Tuning a minibinder against a probable Fe(2+)-trafficking protein

The target is a probable Fe(2+)-trafficking protein from the bacterium Stenotrophomonas maltophilia, and the binder is an 88-residue minibinder.

Target sequence: MPRTVFCQYEQRDAEGLDFVPYPGELGQRIFNNIGKQAWAAWLAHQTMLINENRLSPRTPEHRAFLEGELVKFLFEKDAQKPAGFTPEA

Starting binder: MKKLVIDVRLDKKIILNGSEITVYNVAIKESPKSKKEEKAEVWVSDDAVYIKDEDGIVFPLPIDSKKMSEKDIKNKIRSLVQLVFGGN

This is the structural model for those sequences.
């Protein structure tokens, strides 16, 4: 039976992740508060950030930048979704 | 933008919280004849890929795997591993 969480990004109950997706306290925060669809939306946004900023994900500085953007995207309501974001086809 | 030689091999399938996760072993070389090889373990769920390098660092990345063949999934893994390991 899939887990249900109250997703902070979607502001509704949603199917939760199957395991903790990220290390440390942030990973637990995501696991407890973010649904699968919101997580997928972040991953798509992250890929855009990597490509647009020419990031190397294995570089510690670039990982730190992506973590900051993760927190903004998922947990800070003042952070907007990208203007061009569209529903999947 | 260094194009790597990436070999993806199915290892096993596991069940976590009622969901199937497919595990792949990945070998990464800078060229076909390179003596140096880096390894990664890759977990694939319905909507995410998790790439773990030899240092244990995990890189979560997007996929929509439900409607993909095994061949398509392996091609996507190669693309994502290229993104993580190939530099920008």
């Amino acid at each position: 039976m899939p887990r249900t969480v109250f997703c902070q990004y979607e502001q509704r109950d949603a199917e939760g992740l199957d395991f903790v997706p990220y290390p440390g306290e942030l990973g637990q925060r995501i696991f407890n508060n973010i649904g699968k669809q919101a997580w997928a939306a972040w991953l798509a946004h992250q890929t855009m950030l990597i490509n647009e900023n020419r990031l190397s994900p294995r570089t510690p500085e670039h990982r730190a930048f992506l973590e900051g953007e993760l927190v903004k995207f998922l947990f800070e309501k003042d952070a907007q979704k990208p203007a061009g974001f569209t529903p999947e086809a | 933008m260094k194009k790597l030689v990436i070999d993806v091999r199915l290892d096993k399938k596991i069940i976590l919280n009622g969901s199937e996760i497919t595990v792949y072993n990945v070998a990464i070389k800078e060229s076909p004849k390179s003596k140096k090889e880096e390894k990664a373990e890759v977990w694939v769920s319905d909507d995410a890929v998790y790439i773990k390098d030899e240092d244990g660092i995990v890189f979560p990345l997007p996929i929509d795997s439900k409607k993909m063949s095994e061949k398509d999934i392996k091609n996507k893994i190669r693309s994502l591993v290229q993104l993580v390991f190939g530099g920008n």

The site on the target spans a loop carrying Asp18, Phe19, Pro21 and Tyr22, a helical surface with Trp39, Leu43, Gln46 and Ile50, and another loop from Arg54 to Arg58. Nothing here is measured in a lab: both structures and outcomes are computed predictions.

Each mutant is built from the best design so far, called the reference, and compared with it. Target residues are labelled as such, and all others belong to the binder.

1. Trp43Lys/Phe59Tyr is likely an improvement in predicted binding. Lys43 rests against target Phe19, as the tryptophan did. Tyr59 keeps the phenylalanine's contacts with target Pro57 and Arg58 but lets go of target Arg63. These contacts do not explain the gain, and neither mutation can be credited alone. Both carry forward into the new reference.

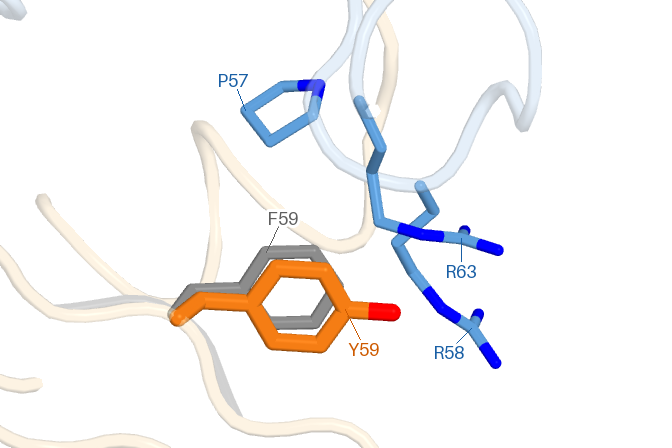
Phe59Tyr beside target Pro57, Arg58 and Arg63, with the old side chain in gray, the new one in orange and target residues in blue. The close-ups each come from a single predicted structure, whose polar contacts are dashed; the description keeps to bonds found in a majority of the models.

2. When Lys43Trp/Tyr59Phe/Gly87Arg is applied, binding is predicted to weaken sharply. The restored aromatics keep the same partners. Arg87 adds hydrogen bonds to target Ile50, Asn51, Leu55 and Ser56, but neighbouring Asn88 loses its hold on target Ile50, Arg54 and Leu55. The arginine may be displacing a useful neighbour, though the reversions could share the blame.

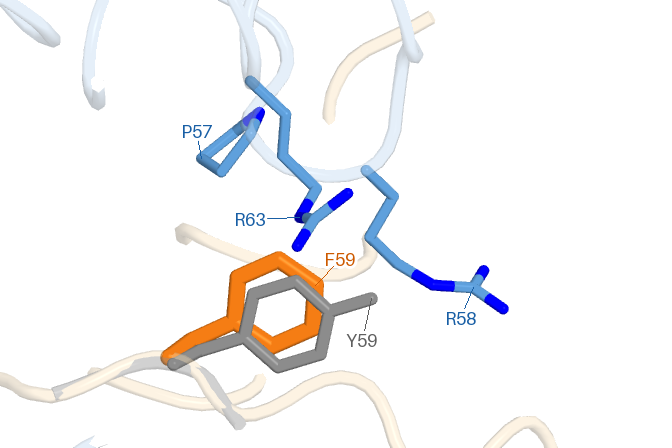
Tyr59Phe with target Pro57, Arg58 and Arg63.

3. Asn17Asp/Lys43Ile is expected to make the binder less potent than the reference. Position 17 loses its hydrogen bond to the backbone of target Asp18, perhaps because the acids repel each other. The shorter Ile43 has no steady contact with target Phe19, and Asn88 loses its bond to the backbone of target Ile50.

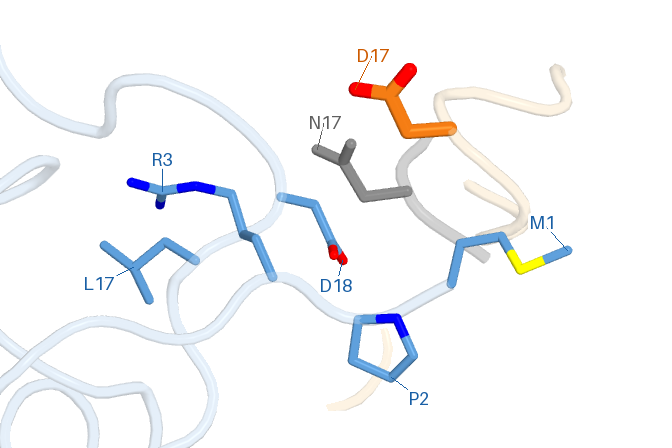
Asn17Asp with target Met1, Arg3, Leu17 and Asp18.

4. With Lys39Leu/Val49Ala/Leu61Gln, the modelled binder appears to hold the target more tightly. Positions 39 and 49 make no steady target contact before or after. Gln61 grazes target Leu43, Gln46 and Ile50, as the leucine did, and now Thr47 too, so an amide may suit this partly polar patch. Elsewhere, Ile21 gains contact with target Asp18, Asp47 with target Lys36, and Leu83 with target Ile50. All three mutations join the reference, with the credit unresolved.

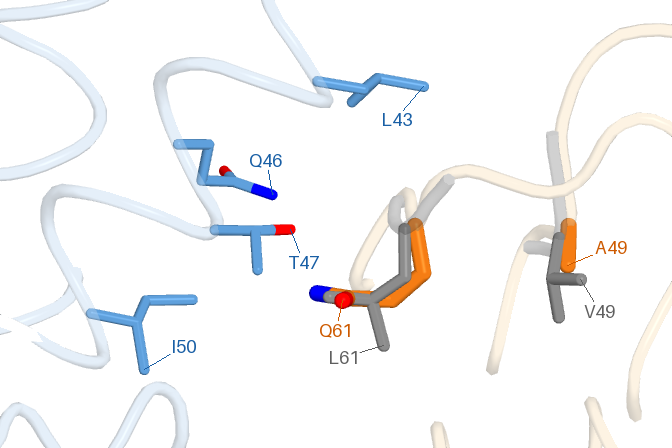
Leu61Gln and Val49Ala with target Leu43, Gln46, Thr47 and Ile50.

5. The binder with Asp47Asn/Pro60Ala is predicted to bind far less avidly than the reference. Asn47 adds a hydrogen bond to the backbone of target Lys36. Pro60, however, had nestled against target Tyr22 and Trp39 with its backbone bonded to target Gln46, whereas Ala60 meets only target Leu43. Losing the proline ring is the likelier cause.

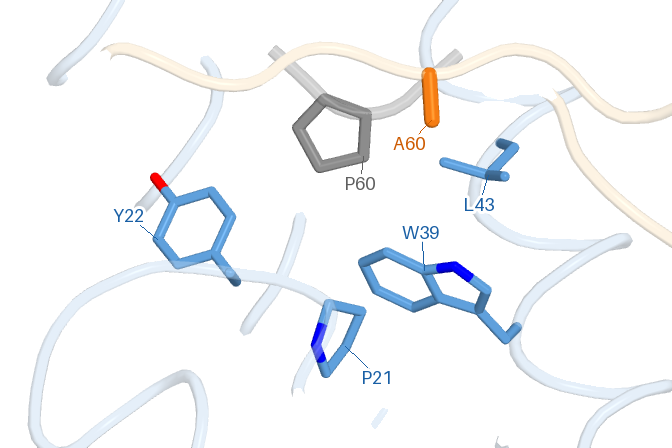
Pro60Ala with target Pro21, Tyr22, Trp39 and Leu43.

6. In the Gln61Phe/Phe85Gln/Asn88Met mutant, computed binding is much weaker than in the reference. Phe61 only skims the target, and Gln85 gains a hydrogen bond to target Arg58. Met88 keeps the backbone bond to target Ser56 but gives up target Arg54 and Leu55. Other losses include the salt bridge from Asp53 to target Arg58, so the damage may have several sources.

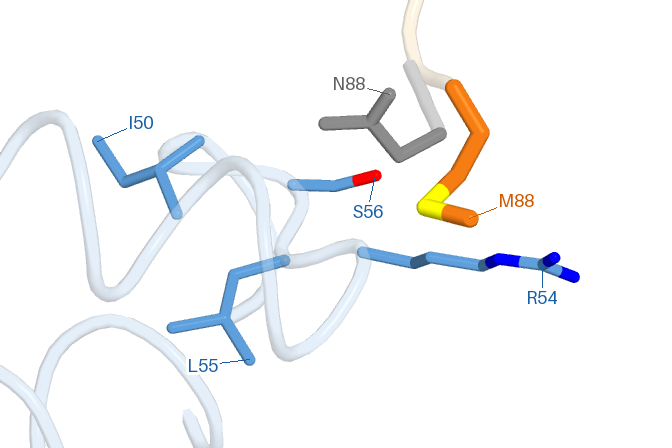
Asn88Met with target Ile50, Arg54, Leu55 and Ser56.

7. Leu16Trp/Tyr50Val/Tyr59Gln is likely a major setback for predicted binding. Trp16 reaches beyond target Phe19 to Asp18, Val20 and Phe31, while adjacent Asn17 loses its hydrogen bond. Val50 loses the tyrosine's packing and hydrogen bond with target Trp39, and Gln59 bonds to the backbone of target Pro57 but leaves target Arg58. The new contacts seem unable to replace what the tyrosines supply.

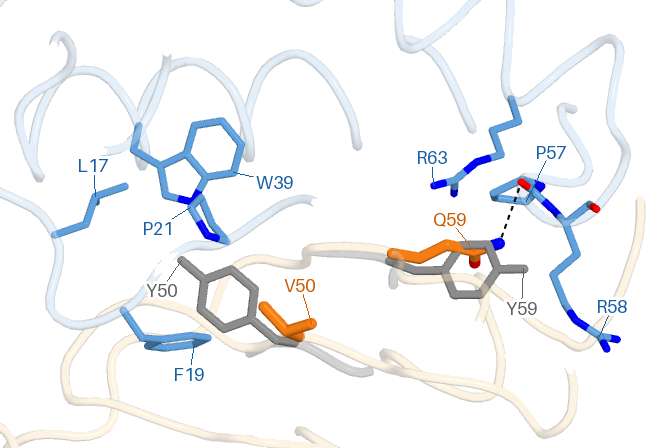
Tyr50Val and Tyr59Gln with target Phe19, Pro21, Trp39, Pro57 and Arg58.

8. When Ser45Arg/Ile57Glu/Tyr59Leu is applied, binding is expected to weaken greatly. The binder cannot be placed reliably, so its new contacts are unknown. In the reference, Ser45 brushes target Asp18, Ile57 lies against target Arg63, and Tyr59 covers target Pro57 and Arg58. Disturbed packing around those arginines is one possible explanation.

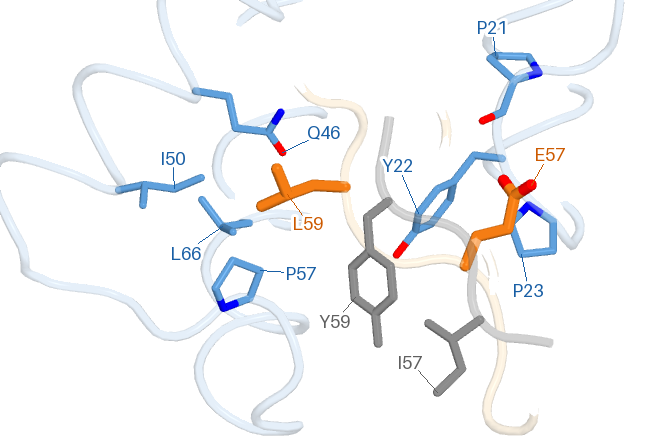
Tyr59Leu and Ile57Glu with target Pro21, Tyr22, Pro23, Gln46, Ile50 and Pro57.

9. Ser19His/Pro60Trp/Phe85Asp is predicted to leave the binder far less potent than the reference. No dependable complex emerges to show why. The mutations replace a serine that hydrogen-bonds to target Asp18, the proline seated against target Tyr22 and Trp39, and a ring that lies against target Arg58. Any of these could matter.

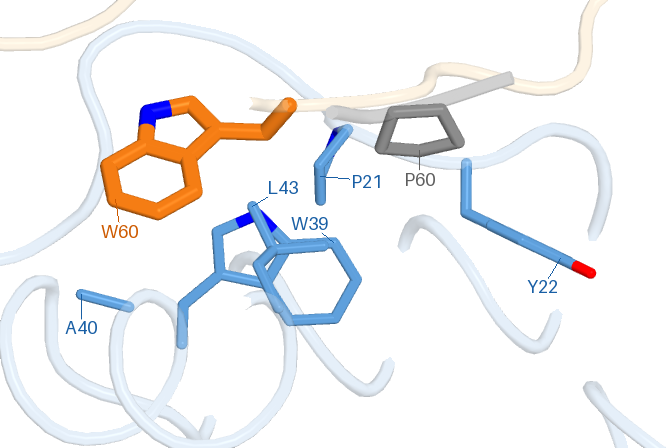
Pro60Trp with target Pro21, Tyr22, Trp39, Ala40 and Leu43.

10. With Ser45Asp/Gly87Ser, the modelled binder appears to bind less tightly. Ser87, like the glycine, only brushes target Ser56. Asp45 puts a negative charge close to target Asp18, making repulsion a plausible cause. Ile21 also loses contact with target Asp18, Lys43 with target Phe19, and Asp47 with target Lys36.

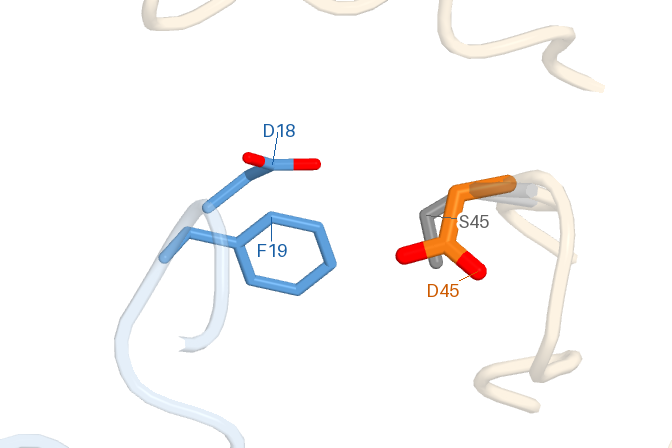
Ser45Asp with target Asp18 and Phe19.

11. The binder with Tyr50Phe/Pro60Tyr is expected to bind far less avidly than the reference. Its position on the target is uncertain. Phe50 lacks the hydroxyl that lets tyrosine hydrogen-bond to target Trp39, and Tyr60 swaps a compact ring for a bulky one beside that same residue. Either mutation could spoil the fit.

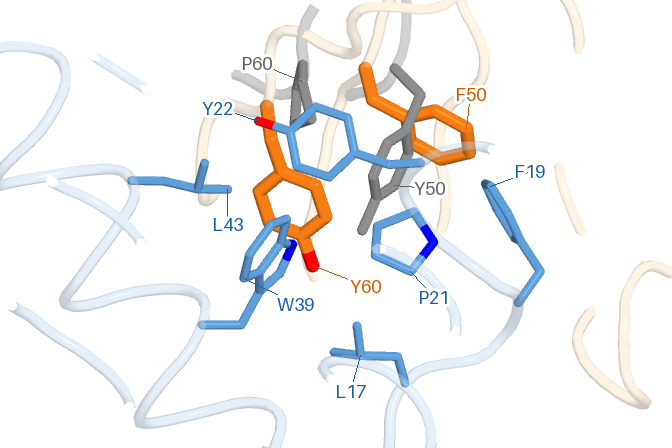
Pro60Tyr and Tyr50Phe laid onto the reference's pose, with target Phe19, Pro21, Tyr22, Trp39 and Leu43.

12. In the Glu38Tyr/Gln61Phe mutant, predicted binding is weaker than in the reference. The salt bridge from Glu38 to target Arg58 disappears, and Tyr38 finds no steady partner. Phe61 stays in light contact, trading target Thr47 for Pro57, while Asp47 leaves target Lys36. Added packing by Val58, Pro60 and Leu83 apparently fails to compensate.

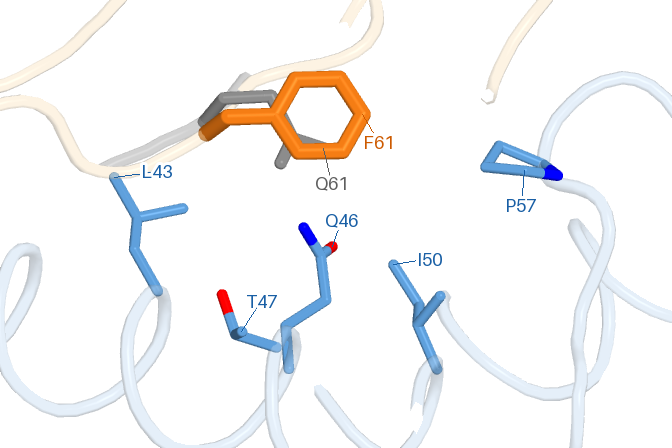
Gln61Phe with target Leu43, Gln46, Thr47, Ile50 and Pro57.

13. Tyr50Phe/Val84Arg is likely a large setback for computed binding. There is no trustworthy arrangement to inspect. The hydroxyl at position 50 is missing again, this time with Pro60 intact, which hints that its bond to target Trp39 matters. However, Arg84 brings positive charge to where valine lay against target Arg58, so repulsion could also be responsible.

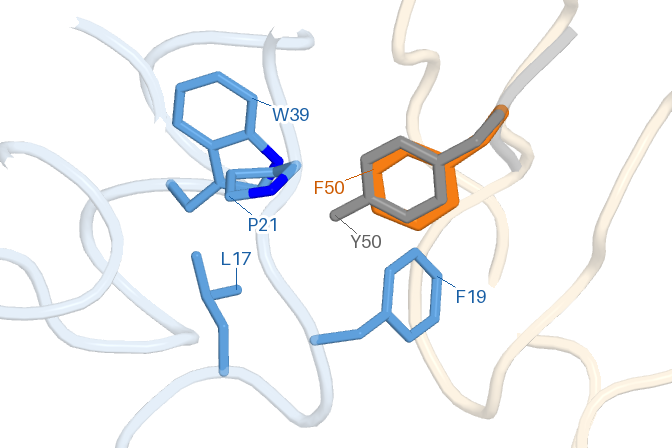
Tyr50Phe with target Leu17, Phe19, Pro21 and Trp39.

14. When Asp47Thr/Gln61Phe is applied, the hold on the target is predicted to weaken. Thr47 loses the aspartate's contact with target Lys36, although Pro60 picks up target Leu43. Phe61 again makes only glancing contacts and misses target Thr47. Every mutant with this phenylalanine falls behind, suggesting glutamine suits the spot better, though the swap is never made alone.

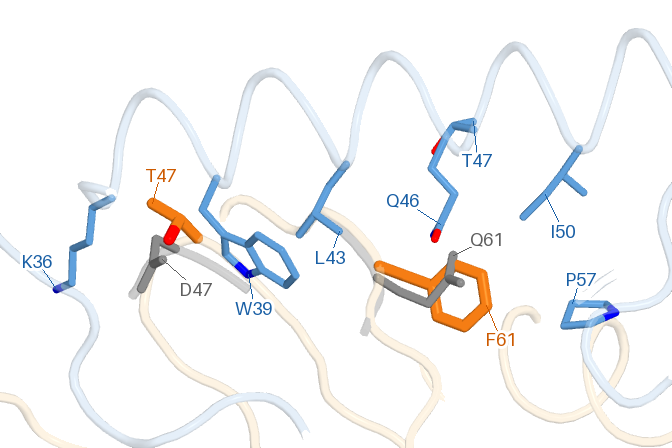
Gln61Phe and Asp47Thr with target Lys36, Leu43, Gln46, Thr47, Ile50 and Pro57.

15. Asp47Pro/Val58Leu/Pro62Leu is expected to leave the binder about as potent as the reference. Pro47 keeps target Lys36 and adds Trp39 and Ala40, while Leu62 extends from target Leu43 to Ala40 and Ala44. The Leu58 backbone bonds to target Arg63, and Ser45 engages target Asp18 and Phe19, but Pro60 slips off target Tyr22. Broader contact brings no clear gain, and these mutations are not kept.

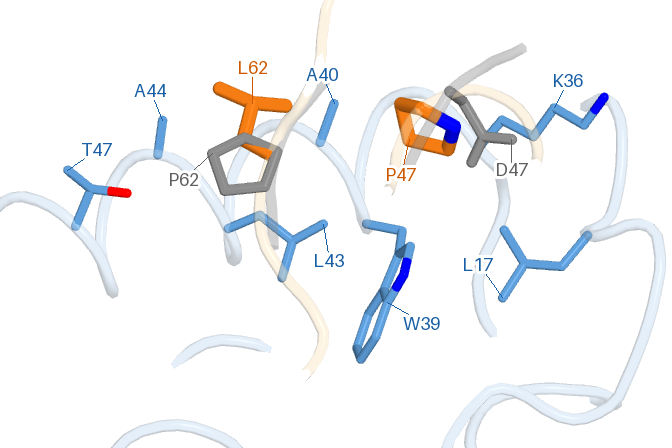
Asp47Pro and Pro62Leu with target Lys36, Trp39, Ala40, Leu43 and Ala44.

16. With Tyr50Leu/Asp53Trp/Gln61Trp, the modelled binder appears to bind far less tightly. Its placement is unreliable, leaving only the old contacts as clues. Leu50 cannot supply the tyrosine's hydrogen bond to target Trp39, Trp53 cannot form a salt bridge with target Arg58, and Trp61 may be too bulky for the space glutamine occupies.

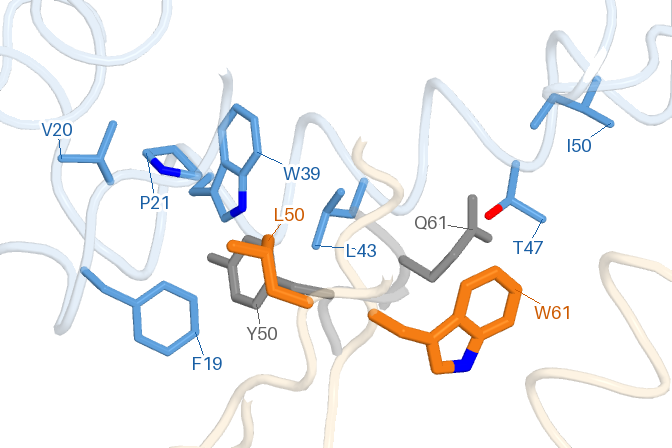
Tyr50Leu and Gln61Trp with target Phe19, Pro21, Trp39, Leu43, Thr47 and Ile50.

17. The binder with Asp47Ala/Pro60Ile/Leu83Tyr is predicted to bind much less avidly than the reference. Ile60 retains the proline's contacts and adds target Leu43, while Tyr83 gains target Pro57 and a hydrogen bond to the backbone of target Leu55. Against that, position 47 loses target Lys36, Ile21 loses target Asp18, Pro62 loses target Leu43 and Asn88 loses target Arg54. This trade does not readily explain so large a drop.

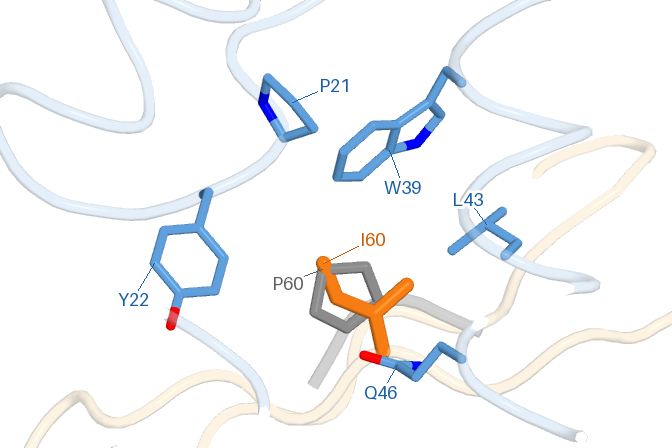
Pro60Ile with target Pro21, Tyr22, Trp39, Leu43 and Gln46.

The best design overall is mutant 4, which carries Lys39Leu/Trp43Lys/Val49Ala/Phe59Tyr/Leu61Gln and is predicted to bind far better than the starting binder.

Final binder: MKKLVIDVRLDKKIILNGSEITVYNVAIKESPKSKKEELAEVKVSDDAAYIKDEDGIVYPQPIDSKKMSEKDIKNKIRSLVQLVFGGN

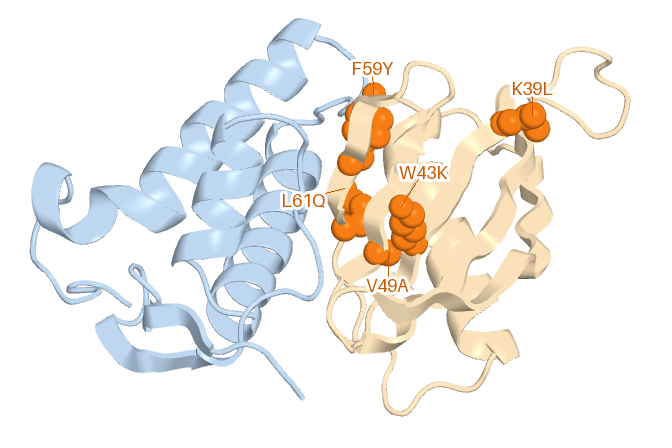
The whole final complex, with the target in pale blue, the binder in pale orange and side chains that differ from the start as orange spheres.

So what does this target want? Around target Trp39, the predictions favor Tyr50, with a ring for packing and a hydroxyl for hydrogen bonding, and the compact Pro60, whose backbone bonds to target Gln46. Every mutant that replaces either fares far worse, though always alongside other mutations. Around target Arg58, they favor the acids Glu38 and Asp53, with aromatic or nonpolar packing from Tyr59, Val84 and Phe85.

At target Asp18, the favored design offers neutral hydrogen-bonding partners in Asn17 and Ser19, while Leu16, Ile21 and Lys43 lie against target Phe19. It also places polar Gln61 beside the target's helical surface and keeps small Gly87 next to Asn88, which holds the target loop from Arg54 to Ser56. Positions 47, 58 and 62 tolerate at least one combined change.

The predictions argue against acids near target Asp18 and large aromatics at position 61, and more tentatively against arginine at position 84 or 87. Above all, they favor preserving the fit around target Trp39 and Arg58 over adding contacts elsewhere.